Designing a minibinder against a Sphingomonadales monooxygenase

The target is an antibiotic biosynthesis monooxygenase from Sphingomonadales, possibly a single domain of the full protein.

Target sequence: MTLTRSYSLLAAPGKEAQLEEALGALAGALGKADGCKGTQILRNLDQPGHYRFMENWAGEASRTAAGRGVDKAIMDRLMSALAEPPGTENYDVMD

The site spans a helical stretch from Glu60 to Ser80, a loop from Leu82 to Pro86, the strand residues Arg5, Tyr7 and Thr88, and Lys15 in another loop. The binder has 86 residues and faces this surface with helices 1 and 4.

Starting binder: MSDEELLRMLMKLFEDLKDNPLEVKRENGLSDDELKEYFKKKMAERLEEFKKELSEEEAEKAEKLKRHVEWWVEFQIEDILAEDEQ

A model of the two together, with the target as the first chain:
Amino acid sequence: MTLTRSYSLLAAPGKEAQLEEALGALAGALGKADGCKGTQILRNLDQPGHYRFMENWAGEASRTAAGRGVDKAIMDRLMSALAEPPGTENYDVMD
Amino acid sequence: MSDEELLRMLMKLFEDLKDNPLEVKRENGLSDDELKEYFKKKMAERLEEFKKELSEEEAEKAEKLKRHVEWWVEFQIEDILAEDEQ
Repeated sequence: MTLTRSYSLLAAPGKEAQLEEALGALAGALGKADGCKGTQILRNLDQPGHYRFMENWAGEASRTAAGRGVDKAIMDRLMSALAEPPGTENYDVMD
Repeated sequence: MSDEELLRMLMKLFEDLKDNPLEVKRENGLSDDELKEYFKKKMAERLEEFKKELSEEEAEKAEKLKRHVEWWVEFQIEDILAEDEQ
């Protein structure tokens, strides 16, 4: 089952560049993983400081395996740039 | 201490727990949600102990980061549960 996972992210004031850099590093790490069908980094044009990170996976097993290989430093830098915890949604791809 | 360094130390409190999440779930008959709450509660207790070792300023920052840590705990538990299924 193809999986799309979405994270909604709010940068802490002054940490937008840090968040963008960390998301770029994350996209690079995940994009090379087996079963990754792509990622997108989205900047919300209506709400400054808000972002969305989209991950497309062949399946849940691919997502969890890829996540284990991500350098902890990337996640530390990403999480420390956030004003609040990420929001998470999971989607089954219908087409 | 930077926010990044403090956050890393807080996440390590969870990583150093000896409890195996799948064993805890099985032995106590917990749902997925109950398991997440079990570990969030355990982390809150360890956070309070750890704050006693921090300066007042650092303890205030740690409290502000509590929600980040709780999300990360849930995220780790979700991944463990997902891998157990396949």

All structures and effects here come from computer prediction, and none has been confirmed by experiment. Each step applies replacements to the reference, the best design so far, which is initially the starting binder. Replacements always refer to binder positions.

Step 1. With E4K/E15K, predicted affinity decreases sharply. In the reference, these helix 1 glutamates form salt bridges, Glu4 with target Arg77 and Glu15 with target Lys72. The variant has no reliable binding pose, plausibly because both lysines would face positive charges.

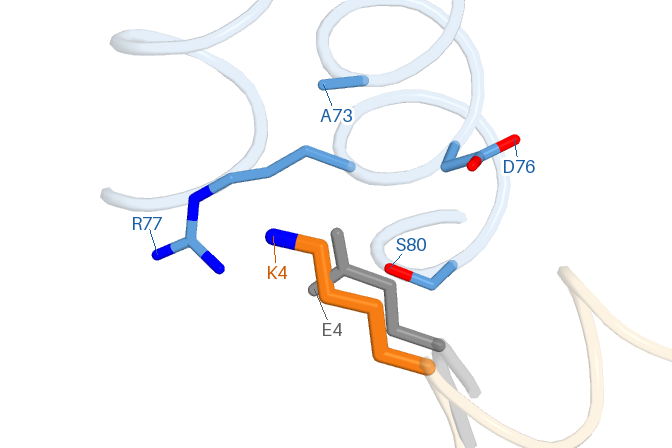
E4K overlaid on the reference pose near target Asp76, Arg77 and Ser80, with the old side chain gray, the new one orange and target residues blue. Each close-up shows one of several predicted models, with close polar atoms joined by dashes; the text follows the consensus of the predictions, so the two can differ.

Step 2. E4Q/H68N also brings a large decrease in predicted affinity. Glutamine removes the charge that pairs with target Arg77. On helix 4, asparagine replaces a histidine that hydrogen-bonds to the backbone of target Leu82 and rests against target Glu84. The complex cannot be modelled confidently, so the new contacts are unknown.

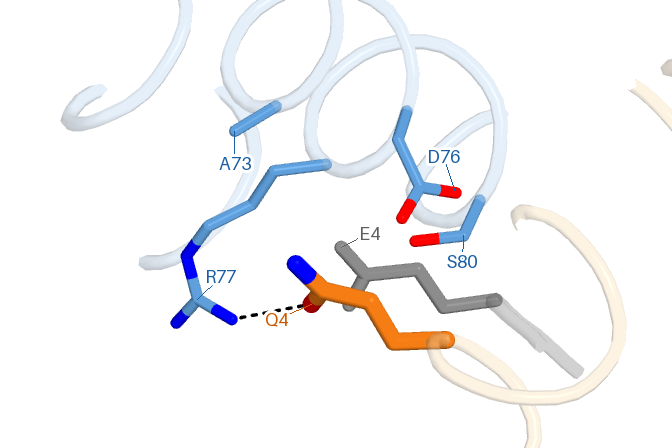
E4Q beside target Asp76, Arg77 and Ser80.

Step 3. Predicted affinity increases with R67P/W72Y, and both replacements enter the reference. On helix 4, Pro67 lies against target Pro85, as the arginine did. Tyr72 grazes target Met75, whereas the tryptophan had no consistent partner. Such small contact changes do not explain the gain.

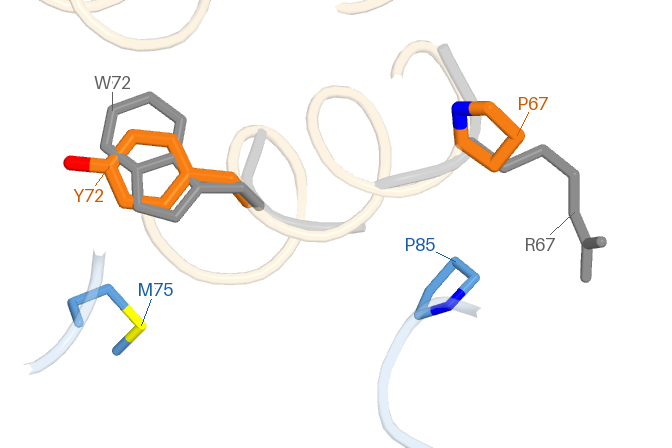
R67P/W72Y with target Met75 and Pro85.

Step 4. H68M/W71F decreases predicted affinity greatly. Binder Met68 adds packing against target Leu82 and Pro85 but gives up the histidine's backbone hydrogen bond. Phe71 keeps target Met79, Pro85 and Pro86 and reaches Thr88, yet loses Tyr7 and the hydrogen bond to the Pro86 backbone. Phenylalanine is smaller than tryptophan and has no ring NH to donate, which may contribute. Helix 1 also loses some packing.

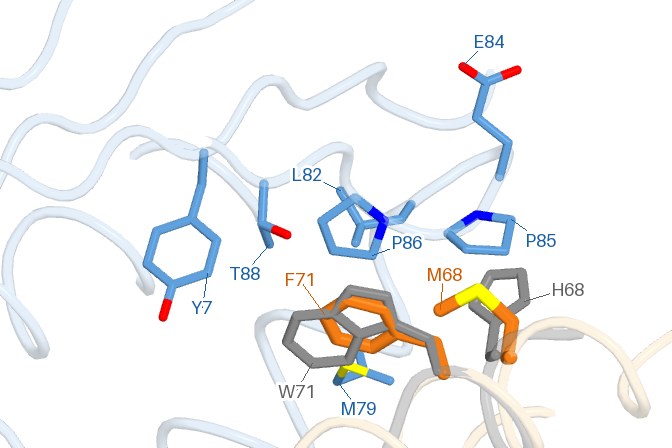
H68M/W71F among target Tyr7, Met79, Leu82, Glu84, Pro85, Pro86 and Thr88.

Step 5. For P67E/E83D, predicted affinity decreases. Binder Glu67 still contacts target Pro85, though it sets a charge beside a nonpolar ring. Asp83, on helix 4, preserves the salt bridge to target Arg68 and trades packing on target Thr64 and Arg68 for a hydrogen bond to Thr64. Either replacement could be responsible.

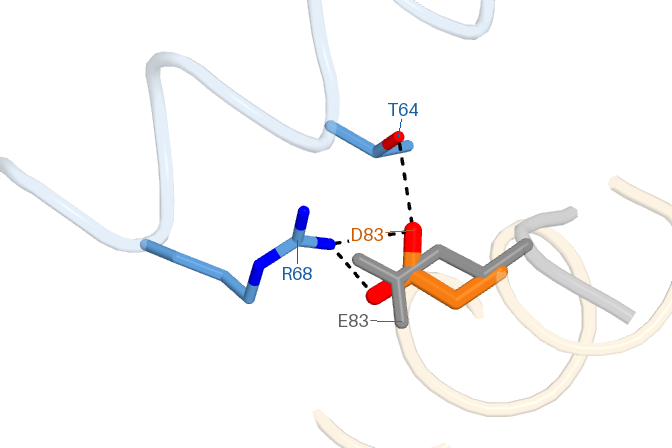
E83D with target Thr64 and Arg68.

Step 6. D3N/E15R produces a steep decrease in predicted affinity. On helix 1, Asn3 loses the aspartate's salt bridge to target Lys15, while Arg15 lies against target Lys72, putting like charges where opposite ones were. The bridge from binder Arg8 to target Asp76 disappears too. Losing three charge pairs is a likely cause.

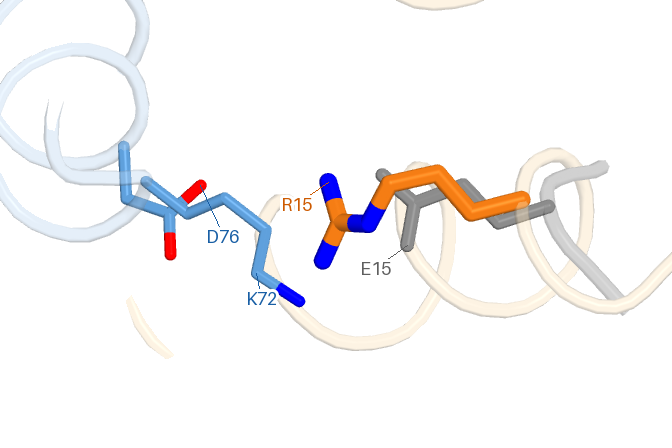
E15R near target Lys72 and Asp76.

Step 7. With W71F/Q86Y, predicted affinity again decreases sharply. Binder Phe71 repeats the pattern of step 4, gaining target Thr88 but losing Tyr7 and the Pro86 hydrogen bond. At the binder's C-terminus, Tyr86 gives up the glutamine's contact with target Ala61. The recurrence casts suspicion on W71F without isolating it.

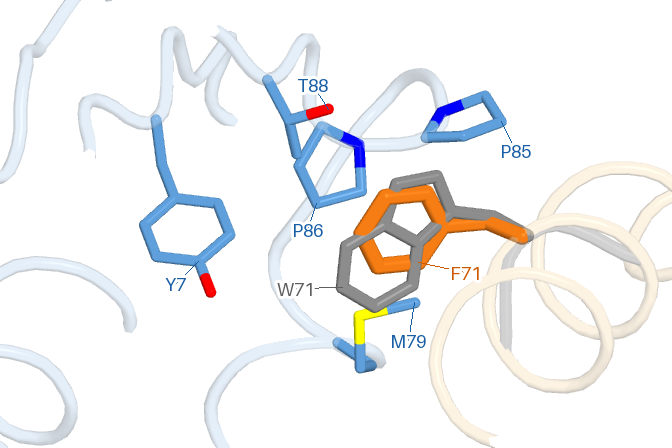
W71F with target Tyr7, Met79, Pro85, Pro86 and Thr88.

Step 8. A large decrease in predicted affinity follows D3Q/Q86N. Binder Asn86 maintains the contact with target Ala61, whereas Gln3 loses the salt bridge to target Lys15 and only brushes Ser80. Together with step 6, this suggests that position 3 benefits from a negative charge.

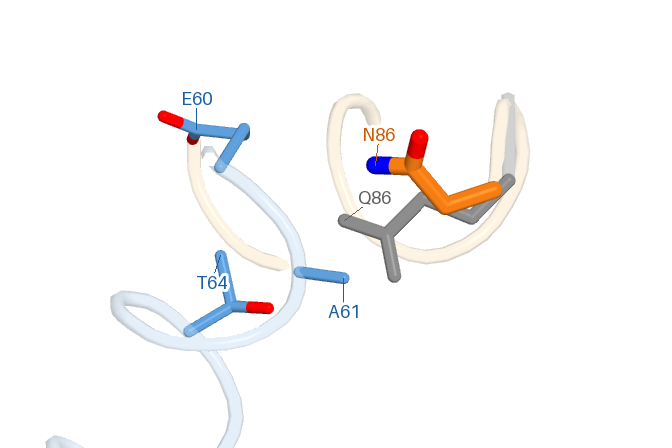
Q86N near target Glu60, Ala61 and Thr64.

Step 9. R8M/F75M/D79E/E83K decreases predicted affinity heavily, leaving no trustworthy pose. In the reference, binder Arg8, Asp79 and Glu83 pair with target Asp76, Arg63 and Arg68 respectively, while binder Phe75 makes only glancing contacts. The variant removes the first charge, moves the second and reverses the third, so several explanations compete.

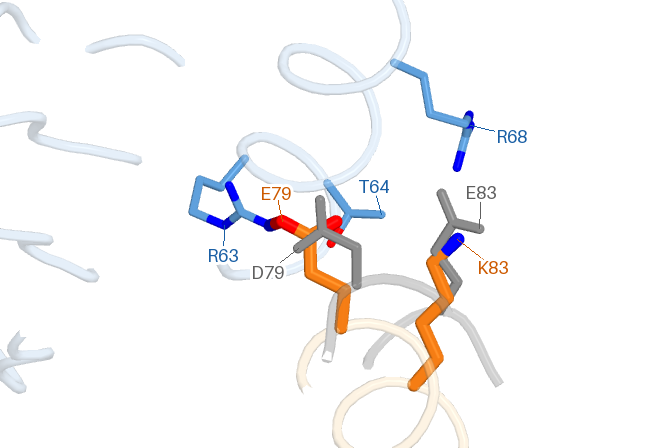
D79E/E83K with target Arg63, Thr64 and Arg68.

Step 10. Predicted affinity decreases greatly with E4D/Q86V. Binder Asp4 retains its charge but is one methylene shorter: it packs against and hydrogen-bonds to target Ser80 while losing Asp76 and Arg77. Binder Val86 no longer holds target Ala61. The right charge does not guarantee the same salt bridge.

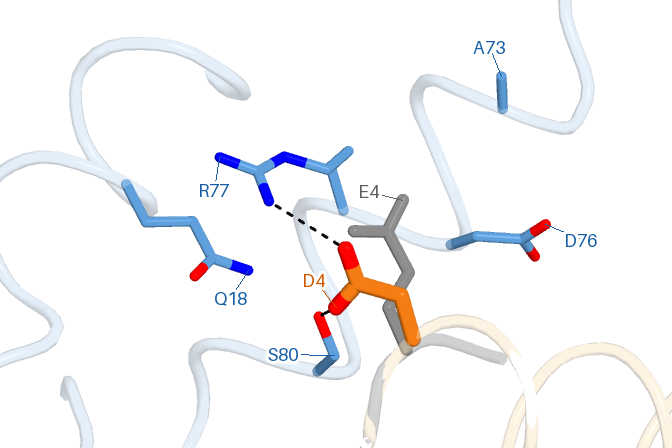
E4D near target Asp76, Arg77 and Ser80.

Step 11. E4D/M11E/P67V/Q86R gives another large decrease in predicted affinity, with no dependable pose. The replaced residues had contacted target Arg77, Met79, Pro85 and Ala61 respectively. On helix 1, Glu11 would put a charge beside nonpolar target Met79, but its share of the loss is unknown.

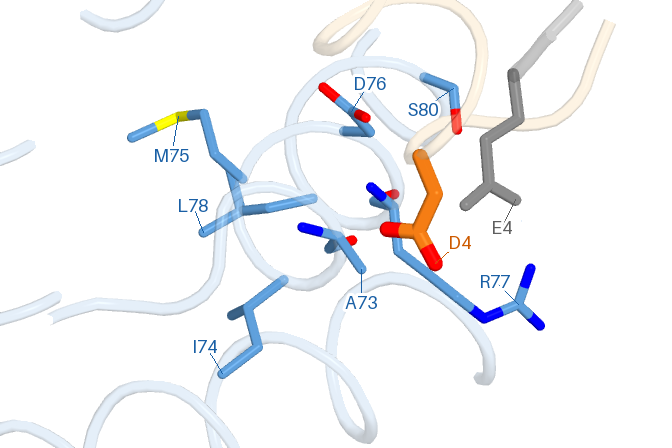
E4D overlaid on the reference pose near target Asp76, Arg77 and Ser80.

Step 12. Under L7I/P67R/F75L/D79N, predicted affinity decreases. On helix 1, Ile7 adds target Asp76 to the leucine's contacts with Met79 and Ser80. Binder Arg67 scarcely reaches target Pro85, Leu75 remains peripheral, and Asn79 exchanges the bridge to target Arg63 for packing on Thr64 and Arg68. Binder Trp71 also loses target Pro85 and its Pro86 hydrogen bond. Losses along helix 4 may outweigh the added packing on helix 1.

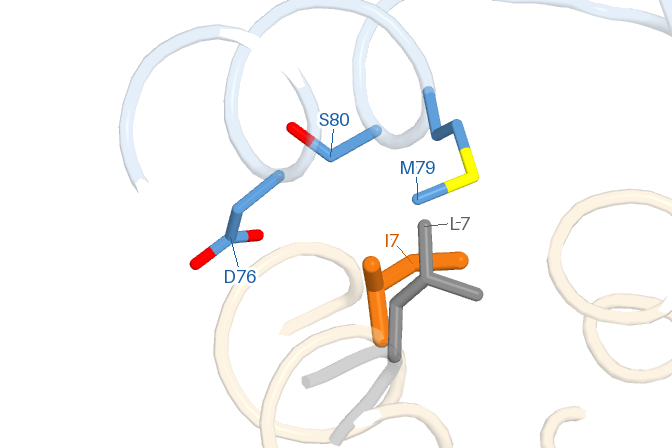
L7I against target Asp76, Met79 and Ser80.

Step 13. E4D/D79E decreases predicted affinity. Binder Asp4 again leaves target Arg77, this time pairing with Lys15 as well as contacting Ser80. Binder Glu79 keeps the bridge to target Arg63, but neighbouring Glu78 loses its bridge to target Arg5. Both replacements conserve charge, so side-chain length probably matters.

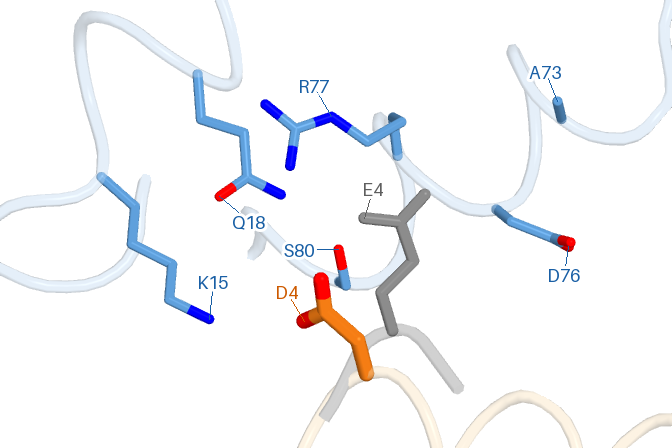
E4D with target Lys15, Asp76, Arg77 and Ser80.

Step 14. With M11R/H68I, predicted affinity increases, and the pair is carried forward. Binder Arg11 leaves target Met79 to lie along Lys72 and form a salt bridge with Asp76, taking that role from binder Arg8. Ile68 gives up the histidine's hydrogen bond and packs against target Met79, Leu82, Glu84 and Pro85, a largely nonpolar patch that should suit it. Binder Tyr72 now hydrogen-bonds to target Lys72 and touches Met79, while binder Trp71 switches its hydrogen bond from target Pro86 to Thr88. Met68 had the same partners in step 4, so covering that patch is not sufficient by itself.

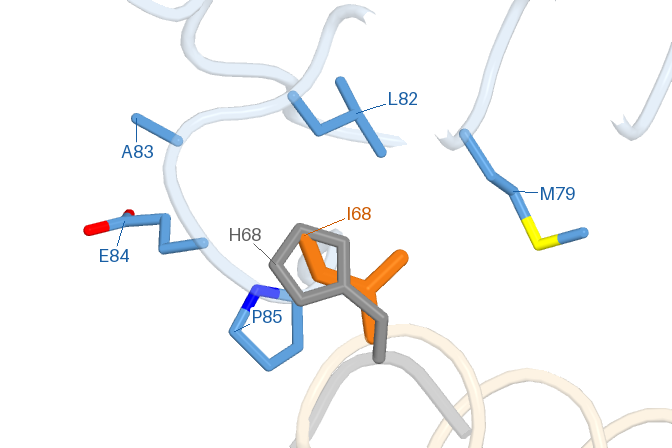
H68I with target Met79, Leu82, Glu84 and Pro85.

Step 15. E4L/E83L leads to a decrease in predicted affinity. The leucines preserve the glutamates' packing but cannot form their salt bridges to target Arg77 and Arg68. Nonpolar contact apparently cannot make up for losing both charges.

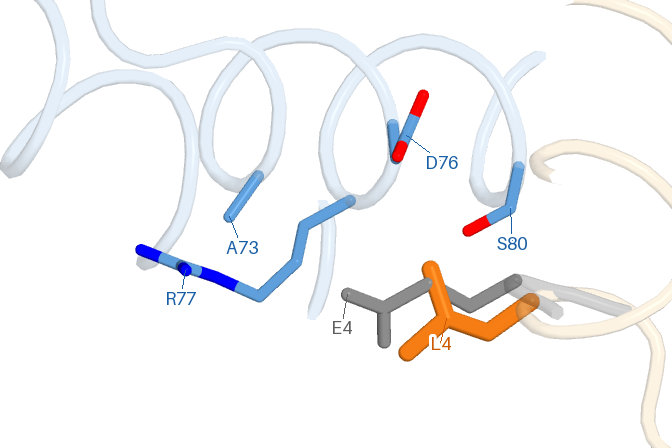
E4L beside target Asp76, Arg77 and Ser80.

Step 16. Predicted affinity decreases steeply for W71F/Y72D, and no convincing pose emerges. In the reference, both binder rings lie against target Met79, with Trp71 hydrogen-bonded to target Thr88 and Tyr72 to target Lys72. Shrinking one ring and replacing the other with a charge plausibly undermines this central cluster.

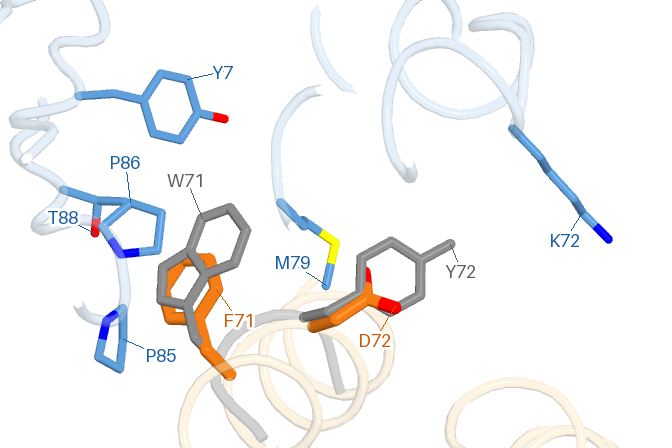
W71F/Y72D near target Tyr7, Lys72, Met79, Pro86 and Thr88.

Step 17. E4A/R11S causes a large decrease in predicted affinity. The short side chains barely reach the target and lose the salt bridges to its Arg77 and Asp76. Binder Val7 aside, helix 1 loses much of its hold here, and the hydrogen bond from binder Tyr72 to target Lys72 also goes.

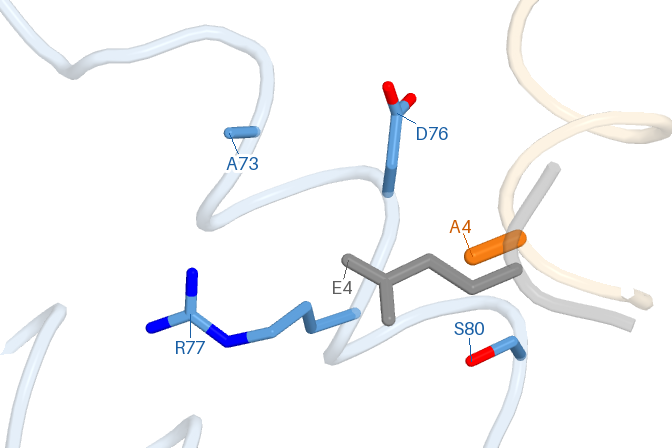
E4A near target Asp76, Arg77 and Ser80.

Step 18. L7V/E15D/E60A/F75M increases predicted affinity and becomes the reference. Binder Val7 keeps the leucine's contacts with target Asp76, Met79 and Ser80. Binder Asp15 loses the bridge to target Lys72, and binder position 60, on helix 4, has no consistent contact before or after. Binder Met75 settles against target Thr88, where the phenylalanine only skimmed other residues, and binder Trp71 exchanges target Pro85 for target Met75. Better central packing may explain the gain, though F75M also appeared in the decrease at step 9.

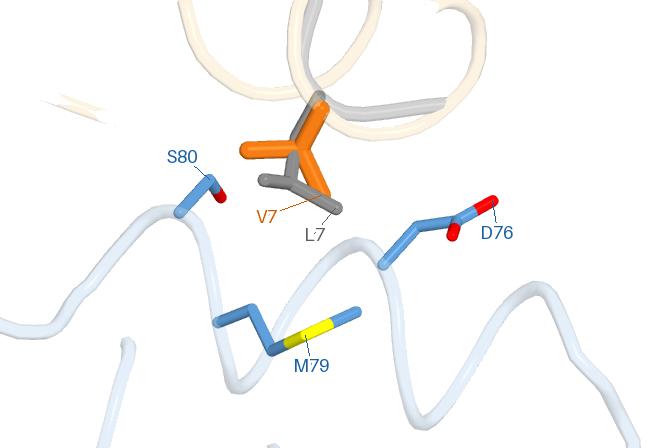
L7V against target Asp76, Met79 and Ser80.

Step 19. E4N/E83D leaves predicted affinity essentially unchanged, and the reference stands. Binder Asn4 replaces the salt bridge to target Arg77 with a hydrogen bond to that residue's backbone. Binder Asp83 retains the hydrogen bond to target Thr64 and the bridge to Arg68. The Glu4 salt bridge therefore seems replaceable in this setting.

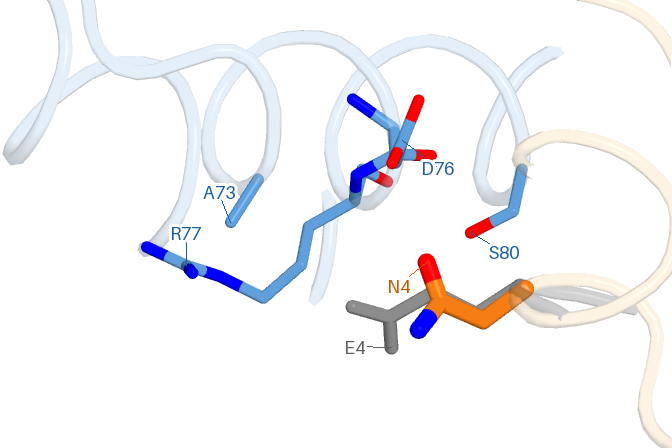
E4N near target Asp76, Arg77 and Ser80.

The best design is that of step 18, combining L7V/M11R/E15D/E60A/R67P/H68I/W72Y/F75M. Its interface is modelled with confidence, and its predicted affinity is far above that of the starting binder.

Final binder: MSDEELVRMLRKLFDDLKDNPLEVKRENGLSDDELKEYFKKKMAERLEEFKKELSEEEAAKAEKLKPIVEWYVEMQIEDILAEDEQ

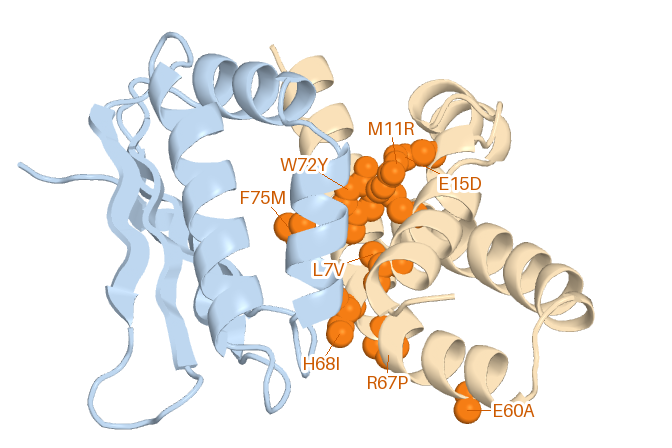
The final complex, with the target pale blue, the binder pale orange and side chains that differ from the start as orange spheres.

The predictions favor a largely nonpolar centre around target Met79 and the Leu82 to Pro86 loop. On the binder, this means a small aliphatic residue at 7, proline at 67, isoleucine at 68, tryptophan at 71, tyrosine at 72 and methionine at 75. The two aromatic residues supply hydrogen bonds as well as packing.

Around that centre, they favor complementary charges: binder Asp3, Glu78, Asp79 and an acid at 83 facing target Lys15, Arg5, Arg63 and Arg68 respectively, and binder Arg11 facing target Asp76. Binder position 4 does best with glutamate, or asparagine in the one setting tested, while glutamine at 86 maintains contact with target Ala61.

Because replacements always came in groups, individual preferences remain inferences. The predictions argue against positive charges at binder positions 4, 15 and 83, neutralizing Asp3, shortening Glu4 to aspartate, and reducing Trp71 to phenylalanine.